# Nanobody swaps against a Novispirillum itersonii DUF3088 protein

The target is the DUF3088 domain-containing protein from Novispirillum itersonii.

Target sequence: MARDILYLLHPAFASETGVRQFCPDCMIVEGLLATVPGLREGLDIRYVDFPRPRQAIVDFVGPEKQGCPLLIRDTPQGRTVTEDMTEILTCLVHAHGVPAARGRVVL

Starting nanobody, numbered sequentially along the chain: EVQLVESGGGLVQAGGSLRLSCAASGFVSSILTTTWYRQAPGKEREWVAAISKDGTLTYADSVKGRFTISRDNSKNTVYLQMNSLKPEDTAVYYCNVALPLRGSTTIQYWGQGTQVTVSS

Predicted structure:
């Protein structure tokens, strides 16, 4: 099966008003990628620019969910699209060897 | 869970029209969004148009004013009316539906596609 896909914002970007910012949830994922052995190689990591529409996402799974991090999985039942960070972390913990988060519920 | 059958593709001259159909069966009452995508040879798949459960219509900029998406709930069928066709509209057109799965997660199903060829 194809690797699970995570869309992330680039680590630093300019907001719609030109303010330099970062996405906190994307930075949690970057920290895991940097510290969990094999995680980056086990995932298909794709970066998008901040402004909407995020065309790579739109063309891949439609315009309805463009928030990042965005998790896309191909399963025998179909392609799933997940935008909620708790659900994404749950998948990383249960399917990708990520340790449980201290002080955060993993479903 | 949902099966999709596209039809209505074919060969047409530039400036012509075609109407594509996407007939859905299975758990159709749960469908949140029906979407048309297309893929030309050697290119990435691109999103074309969508109709949501509440009737909201959205279109890619490249097709606005030329394509119209509509739905007939009595037949569980979504249509794509394609007018003023251009050679660059040549592609396999795919129907896609999204359904809720759990929490914030949705699941998508695809049809097998129907070929549209626009000659110049």
């Amino acid at each position: 099966m194809a690797r699970d896909i995570l869309y992330l914002l680039h680590p630093a970007f300019a907001s719609e008003t030109g303010v330099r910012q970062f996405c906190p949830d994307c930075m949690i994922v970057e920290g895991l990628l940097a510290t969990v052995p094999g995680l980056r190689e086990g995932l298909d990591i794709r970066y998008v620019d901040f402004p909407r529409p995020r065309q790579a996402i739109v063309d891949f799974v439609g315009p309805e969910k463009q928030g990042c991090p965005l998790l896309i999985r191909d399963t025998p039942q179909g392609r799933t699209v997940t935008e909620d960070m708790t659900e994404i972390l749950t998948c990383l913990v249960h399917a990708h060897g990520v340790p449980a988060a201290r002080g955060r519920v993993v479903l | 869970e949902v099966q999709l059958v596209e039809s209505g593709g074919g060969l047409v001259q530039a400036g012509g029209s075609l109407r594509l159909s996407c007939a859905a069966s299975g758990f159709v009452s749960s469908i949140l969004t029906t979407t048309w995508y297309r893929q030309a040879p050697g290119k990435e798949r691109e999103w074309v148009a969508a109709i949501s459960k509440d009737g909201t219509l959205t279109y890619a900029d490249s097709v606005k004013g030329r394509f119209t998406i509509s739905r007939d709930n009595s037949k569980n069928t979504v249509y794509l009316q394609m007018n003023s066709l251009k050679p660059e509209d040549t592609a396999v057109y795919y129907c896609n539906v999204a359904l809720p799965l759990r929490g914030s997660t949705t699941i998508q199903y695809w049809g097998q596609g129907t070929q549209v060829t626009v000659s110049s």

All structures and binding effects here are computed estimates that await experimental confirmation.

## T106E

Predicted affinity falls sharply with T106E, in the binder's CDR3 loop. The original threonine rests against target K65 and forms a backbone-to-backbone hydrogen bond with target V81. Glutamate might seem a natural partner for that lysine, yet the mutant has no reliable bound structure. A longer, charged side chain may not suit this spot, and T106 stays.

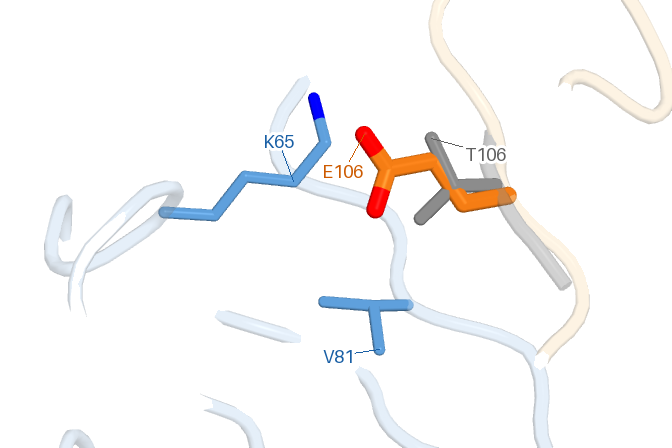
T106E laid onto the earlier pose, with the old side chain gray, the new one orange, and target K65 and V81 blue. The close-ups each come from a single predicted structure, whose polar contacts are dashed; the text follows the consensus of the predictions, so the two can differ.

## L101D, G103A and T105N

Together, these CDR3 swaps are predicted to weaken binding greatly. Binder L101 and G103 only graze the target, whereas T105 lies against target T80 and hydrogen-bonds to T82 and E87. The mutant cannot be placed with confidence. Losing T105 is a plausible cause, though the swaps cannot be judged separately.

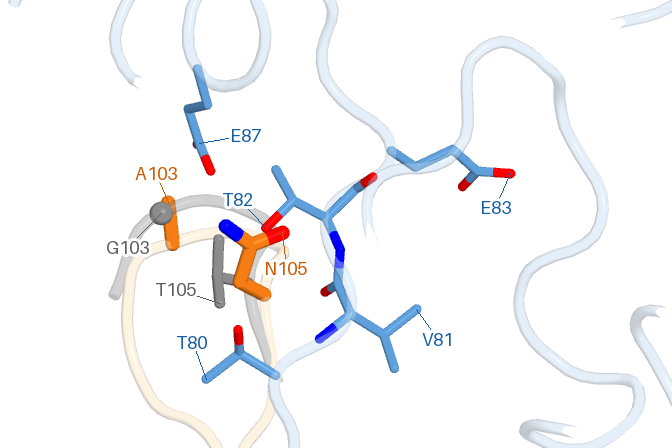
T105N and G103A laid onto the earlier pose, beside target T80, T82 and E87.

## Q108E

With Q108E in CDR3, predicted affinity rises. The glutamine hydrogen-bonds to the backbone of target V61 and pairs its own backbone with target R79. Glutamate gives up the V61 bond but keeps the pairing, settles against R79 and forms a salt bridge with it. A negative charge of nearly unchanged size beside an arginine probably explains the gain.

Elsewhere, binder Y37 trades its bond to the target G62 backbone for one to R79 and a contact with V61, and binder E44 gains a salt bridge with target R46. Binder W47 loses its backbone bond to target D59, while T106 hydrogen-bonds to target K65 instead of resting against it. This mutant becomes the best design so far.

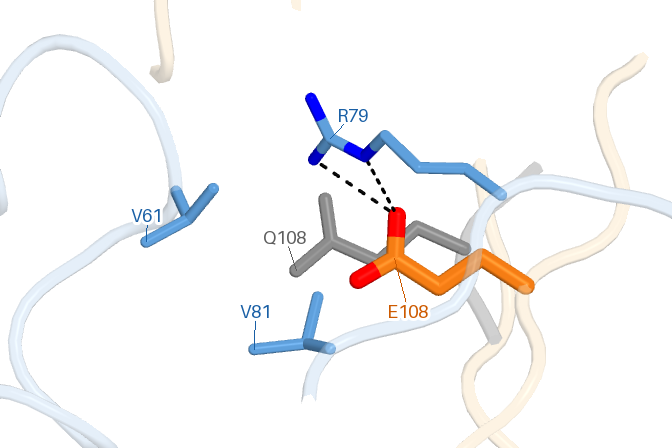
Q108E with target V61, R79 and V81.

## S52F

The modelled interaction gets much weaker with S52F, in CDR2. Serine only brushes target E64, while phenylalanine presses against P63 and E64. However, the framework loses its Y37 contacts with target V61 and R79 and its E44 salt bridge, and binder R45 ends up near the similarly charged target R79. The ring may gain local contact by displacing the rest of the binder.

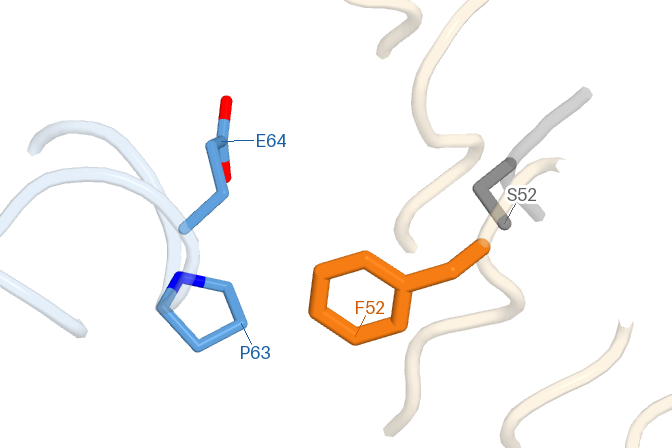
S52F beside target P63 and E64.

## S104Y, I107P and Y109V

This CDR3 combination is predicted to be strongly deleterious. Binder S104 hydrogen-bonds with target K65, E83, D84 and E87, I107 lies across target Q77, G78 and T80, and Y109 hardly reaches Q77. No dependable complex emerges for the mutant. Proline could distort the stretch that pairs with the target strand, but its effect is not isolated.

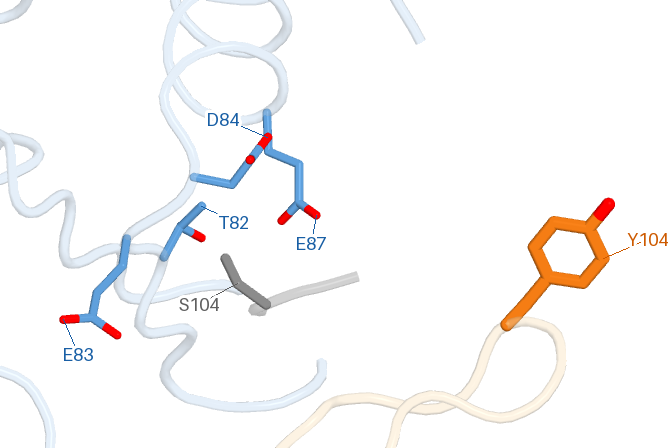
S104Y laid onto the earlier pose, near target T82, E83, D84 and E87.

## E108W

Predicted affinity drops steeply with E108W. Glutamate engages target R79 through both backbone and side chain, and the tryptophan mutant has no trustworthy placement. Tryptophan removes the complementary charge and adds considerable bulk, either of which could be responsible.

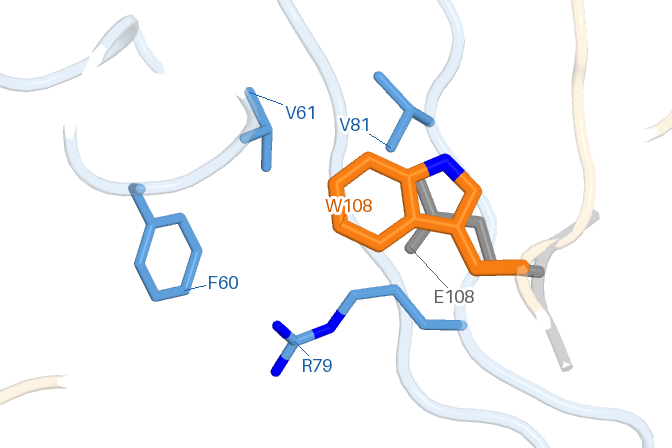
E108W with target F60, V61, R79 and V81.

## T106P

T106P is predicted to weaken binding severely. Threonine hydrogen-bonds to target K65 and pairs with the V81 backbone. Proline has neither a hydroxyl nor a backbone NH, so it probably disrupts both interactions, although the mutant's structure is too uncertain to show this.

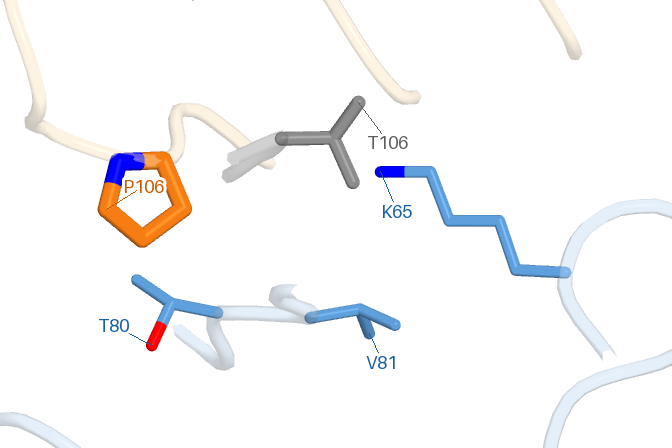
T106P laid onto the earlier pose, beside target K65, T80 and V81.

## T106L

Leucine at binder position 106 makes the modelled interaction much weaker. It keeps the backbone pairing with target V81 and leans on E64 and K65, but loses threonine's hydrogen bond to K65. The framework suffers the same losses as with S52F, and binder R45 again approaches target R79. A new salt bridge from binder R102 to target E87 does not compensate. Taken with glutamate and proline, this suggests that the position prefers a small, uncharged, polar residue.

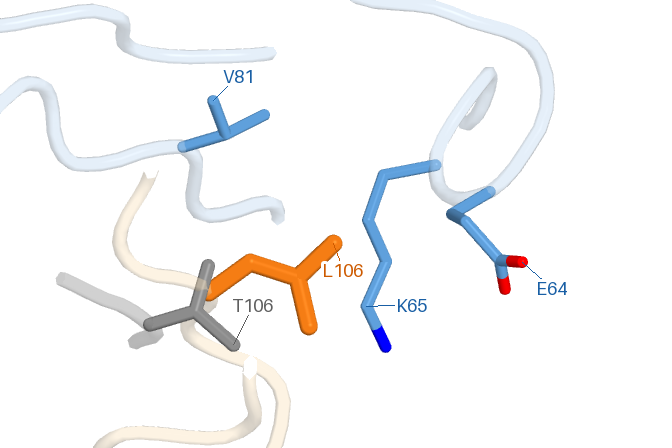
T106L with target E64, K65 and V81.

## T58S, G103L and I107L

These swaps are predicted to be roughly neutral as a group. In CDR2, S58 retains only a trace of threonine's contact with target P63. In CDR3, L103 makes no lasting contact where glycine grazed target E87, and L107 keeps target G78 but loses Q77 and T80.

Binder R102 gains the salt bridge with target E87, S104 rearranges its contacts, and T105 leaves target T80. Gains and losses may cancel. The swaps are not kept, so Q108E alone remains the best design so far.

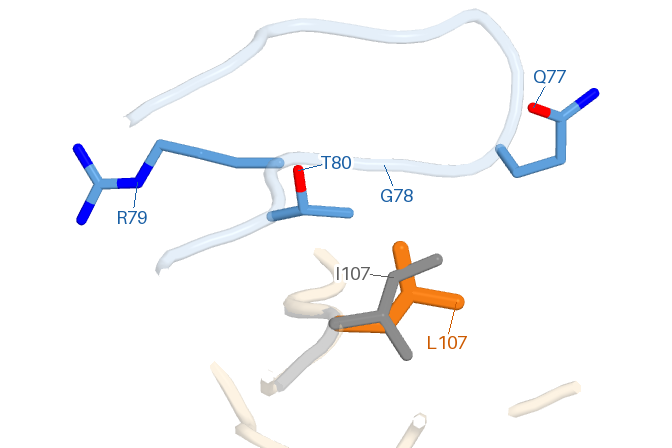
I107L alongside target Q77, G78, R79 and T80.

## T106V, E108R and Y109F

Predicted affinity falls a long way for this mutant, whose bound position is unresolved. Valine removes the hydroxyl available to target K65, and arginine puts a positive charge where glutamate paired with target R79. Both are plausible liabilities. Binder Y109 has little contact to lose, but the blame cannot be apportioned.

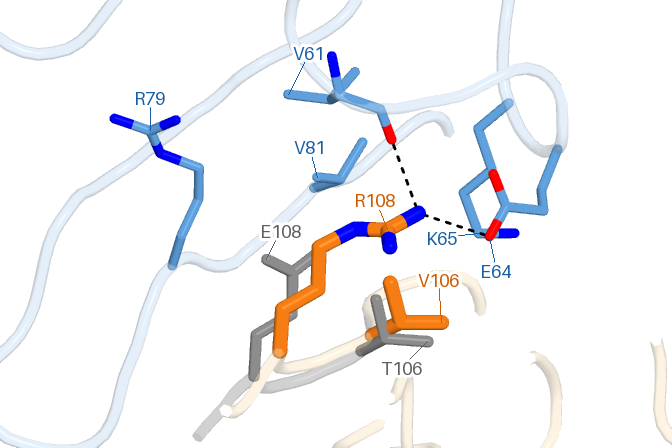
E108R and T106V with target K65, R79 and V81.

## S52A, G103D and T105N

The combination is predicted to be highly deleterious. Binder S52 and G103 skim target E64 and E87, respectively, while T105 hydrogen-bonds to target T82 and E87. No reliable new contacts can be read. Aspartate might repel E87, and asparagine might not reproduce threonine's geometry, but neither is tested alone.

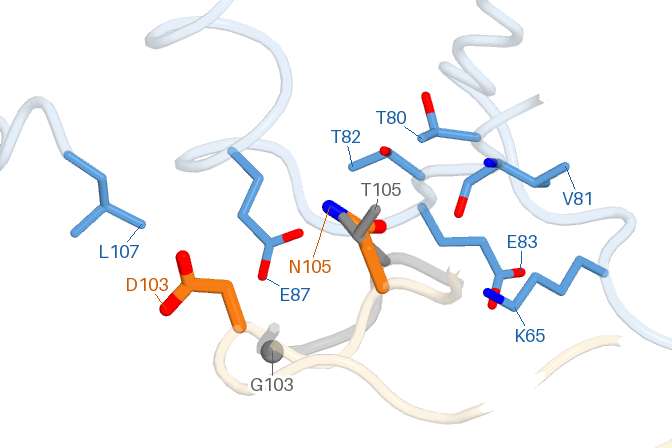
T105N and G103D laid onto the earlier pose, near target T80, T82, E83 and E87.

## S104R, I107F and Y109R

These CDR3 swaps are predicted to strengthen binding. R104 keeps the backbone hydrogen bond to target K65 and replaces serine's other bonds with a salt bridge to target E83. F107 covers target Q77 and G78 without isoleucine's T80 contact. R109 hydrogen-bonds to the backbone of target Q77, a residue that tyrosine scarcely reached.

Binder R102 also forms a salt bridge with target E87, and T105 shifts its close contact from target T80 to E87. Positive side chains plausibly suit this acidic patch, though the credit belongs to the whole set. All three swaps join Q108E in the best design so far.

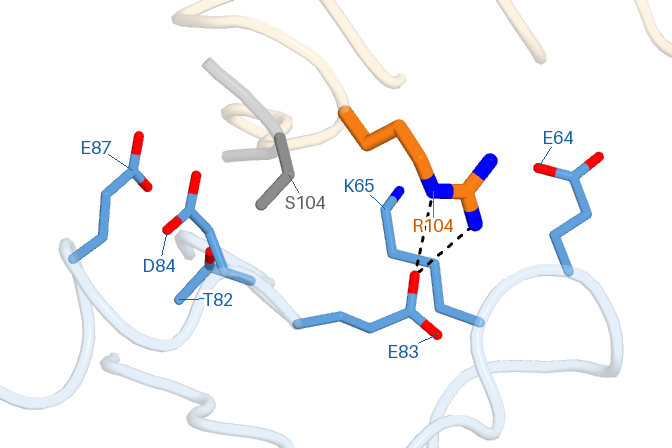
S104R among target K65, E83, D84 and E87.

## F107G

The modelled interaction becomes far weaker with F107G, and no convincing bound arrangement remains. Glycine removes the ring that covers target Q77 and G78. It also adds flexibility between binder T106 and E108, which may loosen their pairing with the target strand.

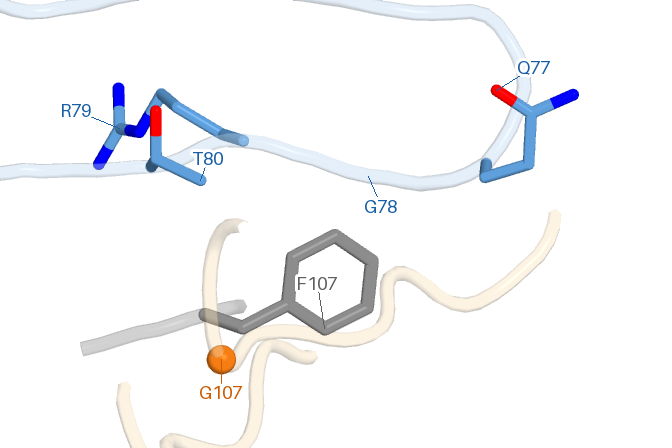
F107G laid onto the earlier pose, beside target Q77, G78, R79 and T80.

## T105P

A large fall in predicted affinity follows T105P. Threonine both nestles against and hydrogen-bonds to target T82 and E87, whereas the mutant's contacts are uncertain. Proline removes the hydroxyl and constrains the backbone, so the loss may reflect missing bonds, an altered loop shape or both.

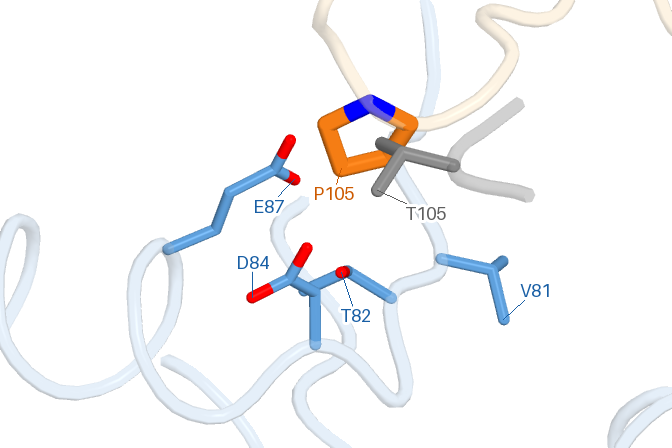
T105P laid onto the earlier pose, near target T82, D84 and E87.

## R102K, T105Y and F107V

This mutant is predicted to bind much more weakly. The replaced binder residues supply a salt bridge to target E87, hydrogen bonds to T82 and E87, and contact with Q77 and G78, respectively. Lysine preserves the charge, but tyrosine may crowd its site and valine offers less surface. Without a dependable structure, these remain possibilities.

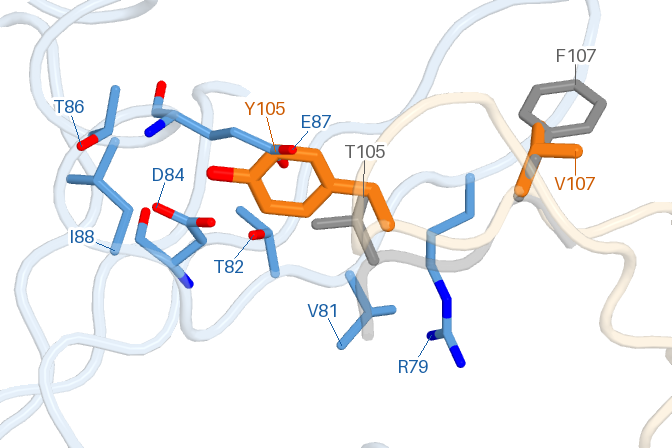
T105Y and F107V laid onto the earlier pose, with target R79, T82 and E87.

## L101V, T106I and F107L

Predicted affinity falls sharply with these swaps. V101 loses leucine's faint contact with target T80, and L107 still covers target Q77 and G78. I106 keeps the backbone pairing with target V81 but touches K65 without hydrogen-bonding to it, while binder T105 loses its hold on target E87. The missing polar contacts may matter, consistent with T106L, although T106I is not isolated here.

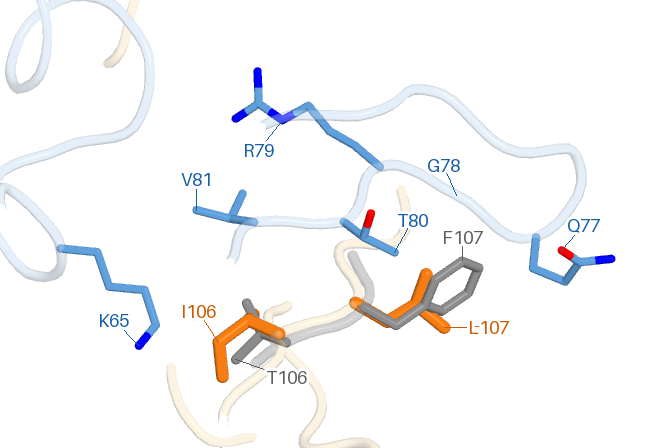
F107L and T106I with target K65, Q77, G78 and V81.

## R102Y

R102Y, in CDR3, is predicted to be deleterious, though less so than the preceding mutant. Tyrosine lies against target E87 in place of arginine's salt bridge, and binder T105 no longer sits snugly against E87. This acidic residue appears better served by an opposite charge than by an aromatic surface.

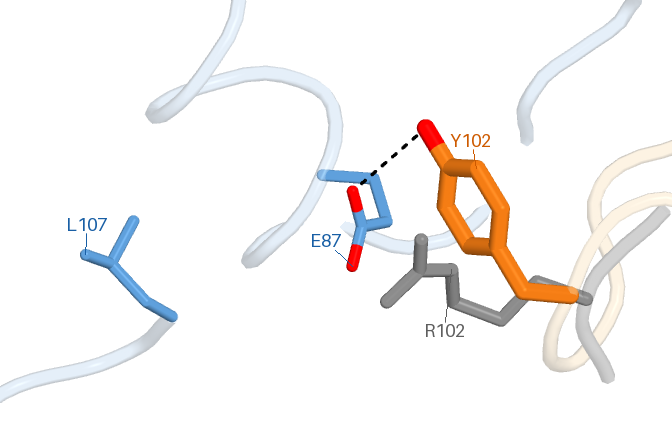
R102Y with the target's E87 and L107.

## T105F, F107M and E108D

These swaps are predicted to weaken binding greatly, leaving no credible model of the complex. Phenylalanine lacks the hydroxyl that binder T105 offers target T82 and E87, and methionine replaces the ring over target Q77 and G78. Aspartate keeps the charge that suits target R79 but has a shorter reach. Any of these could contribute.

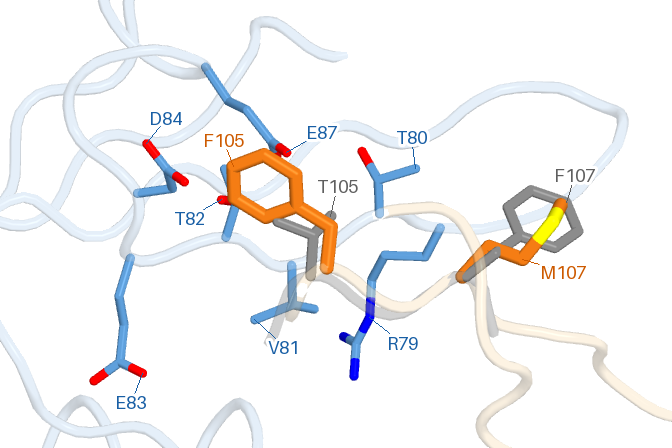
T105F and F107M laid onto the earlier pose, near target R79, T80, T82 and E87.

## The final design and what the predictions favor

The best design overall carries S104R, I107F, Q108E and Y109R. Its predicted affinity is far above that of the start, and its interface is modelled with confidence.

Final sequence: EVQLVESGGGLVQAGGSLRLSCAASGFVSSILTTTWYRQAPGKEREWVAAISKDGTLTYADSVKGRFTISRDNSKNTVYLQMNSLKPEDTAVYYCNVALPLRGRTTFERWGQGTQVTVSS

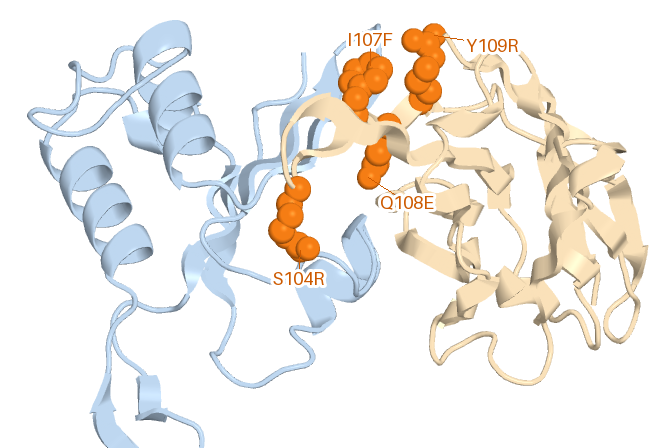
The whole final complex, with the target pale blue, the binder pale orange and the side chains that differ from the start as orange spheres.

The predictions favor a CDR3 that runs along the target strand, with the backbones of binder 106 and 108 paired to target V81 and R79. Threonine is preferred at 105, facing target T82 and E87, and at 106, facing target K65. Position 107 appears to need a sizeable hydrophobic side chain over target Q77 and G78.

Around this stretch, they favor complementary charges. Single swaps support glutamate at 108 for target R79 and arginine at 102 for target E87. Arginines at 104 and 109, reaching target E83 and the Q77 backbone, are supported only together with F107. The framework completes the interface: Y37 meets target V61 and R79, E44 pairs with target R46, W47 covers target V58 and V61 to P63, and W110 rests on target R79.

The predictions argue against proline at binder 105 or 106, longer side chains at 106, glycine at 107, and aromatic replacements for the charges at 102 and 108. They also disfavor a bulky ring at 52, where extra local contact comes with the loss of framework interactions.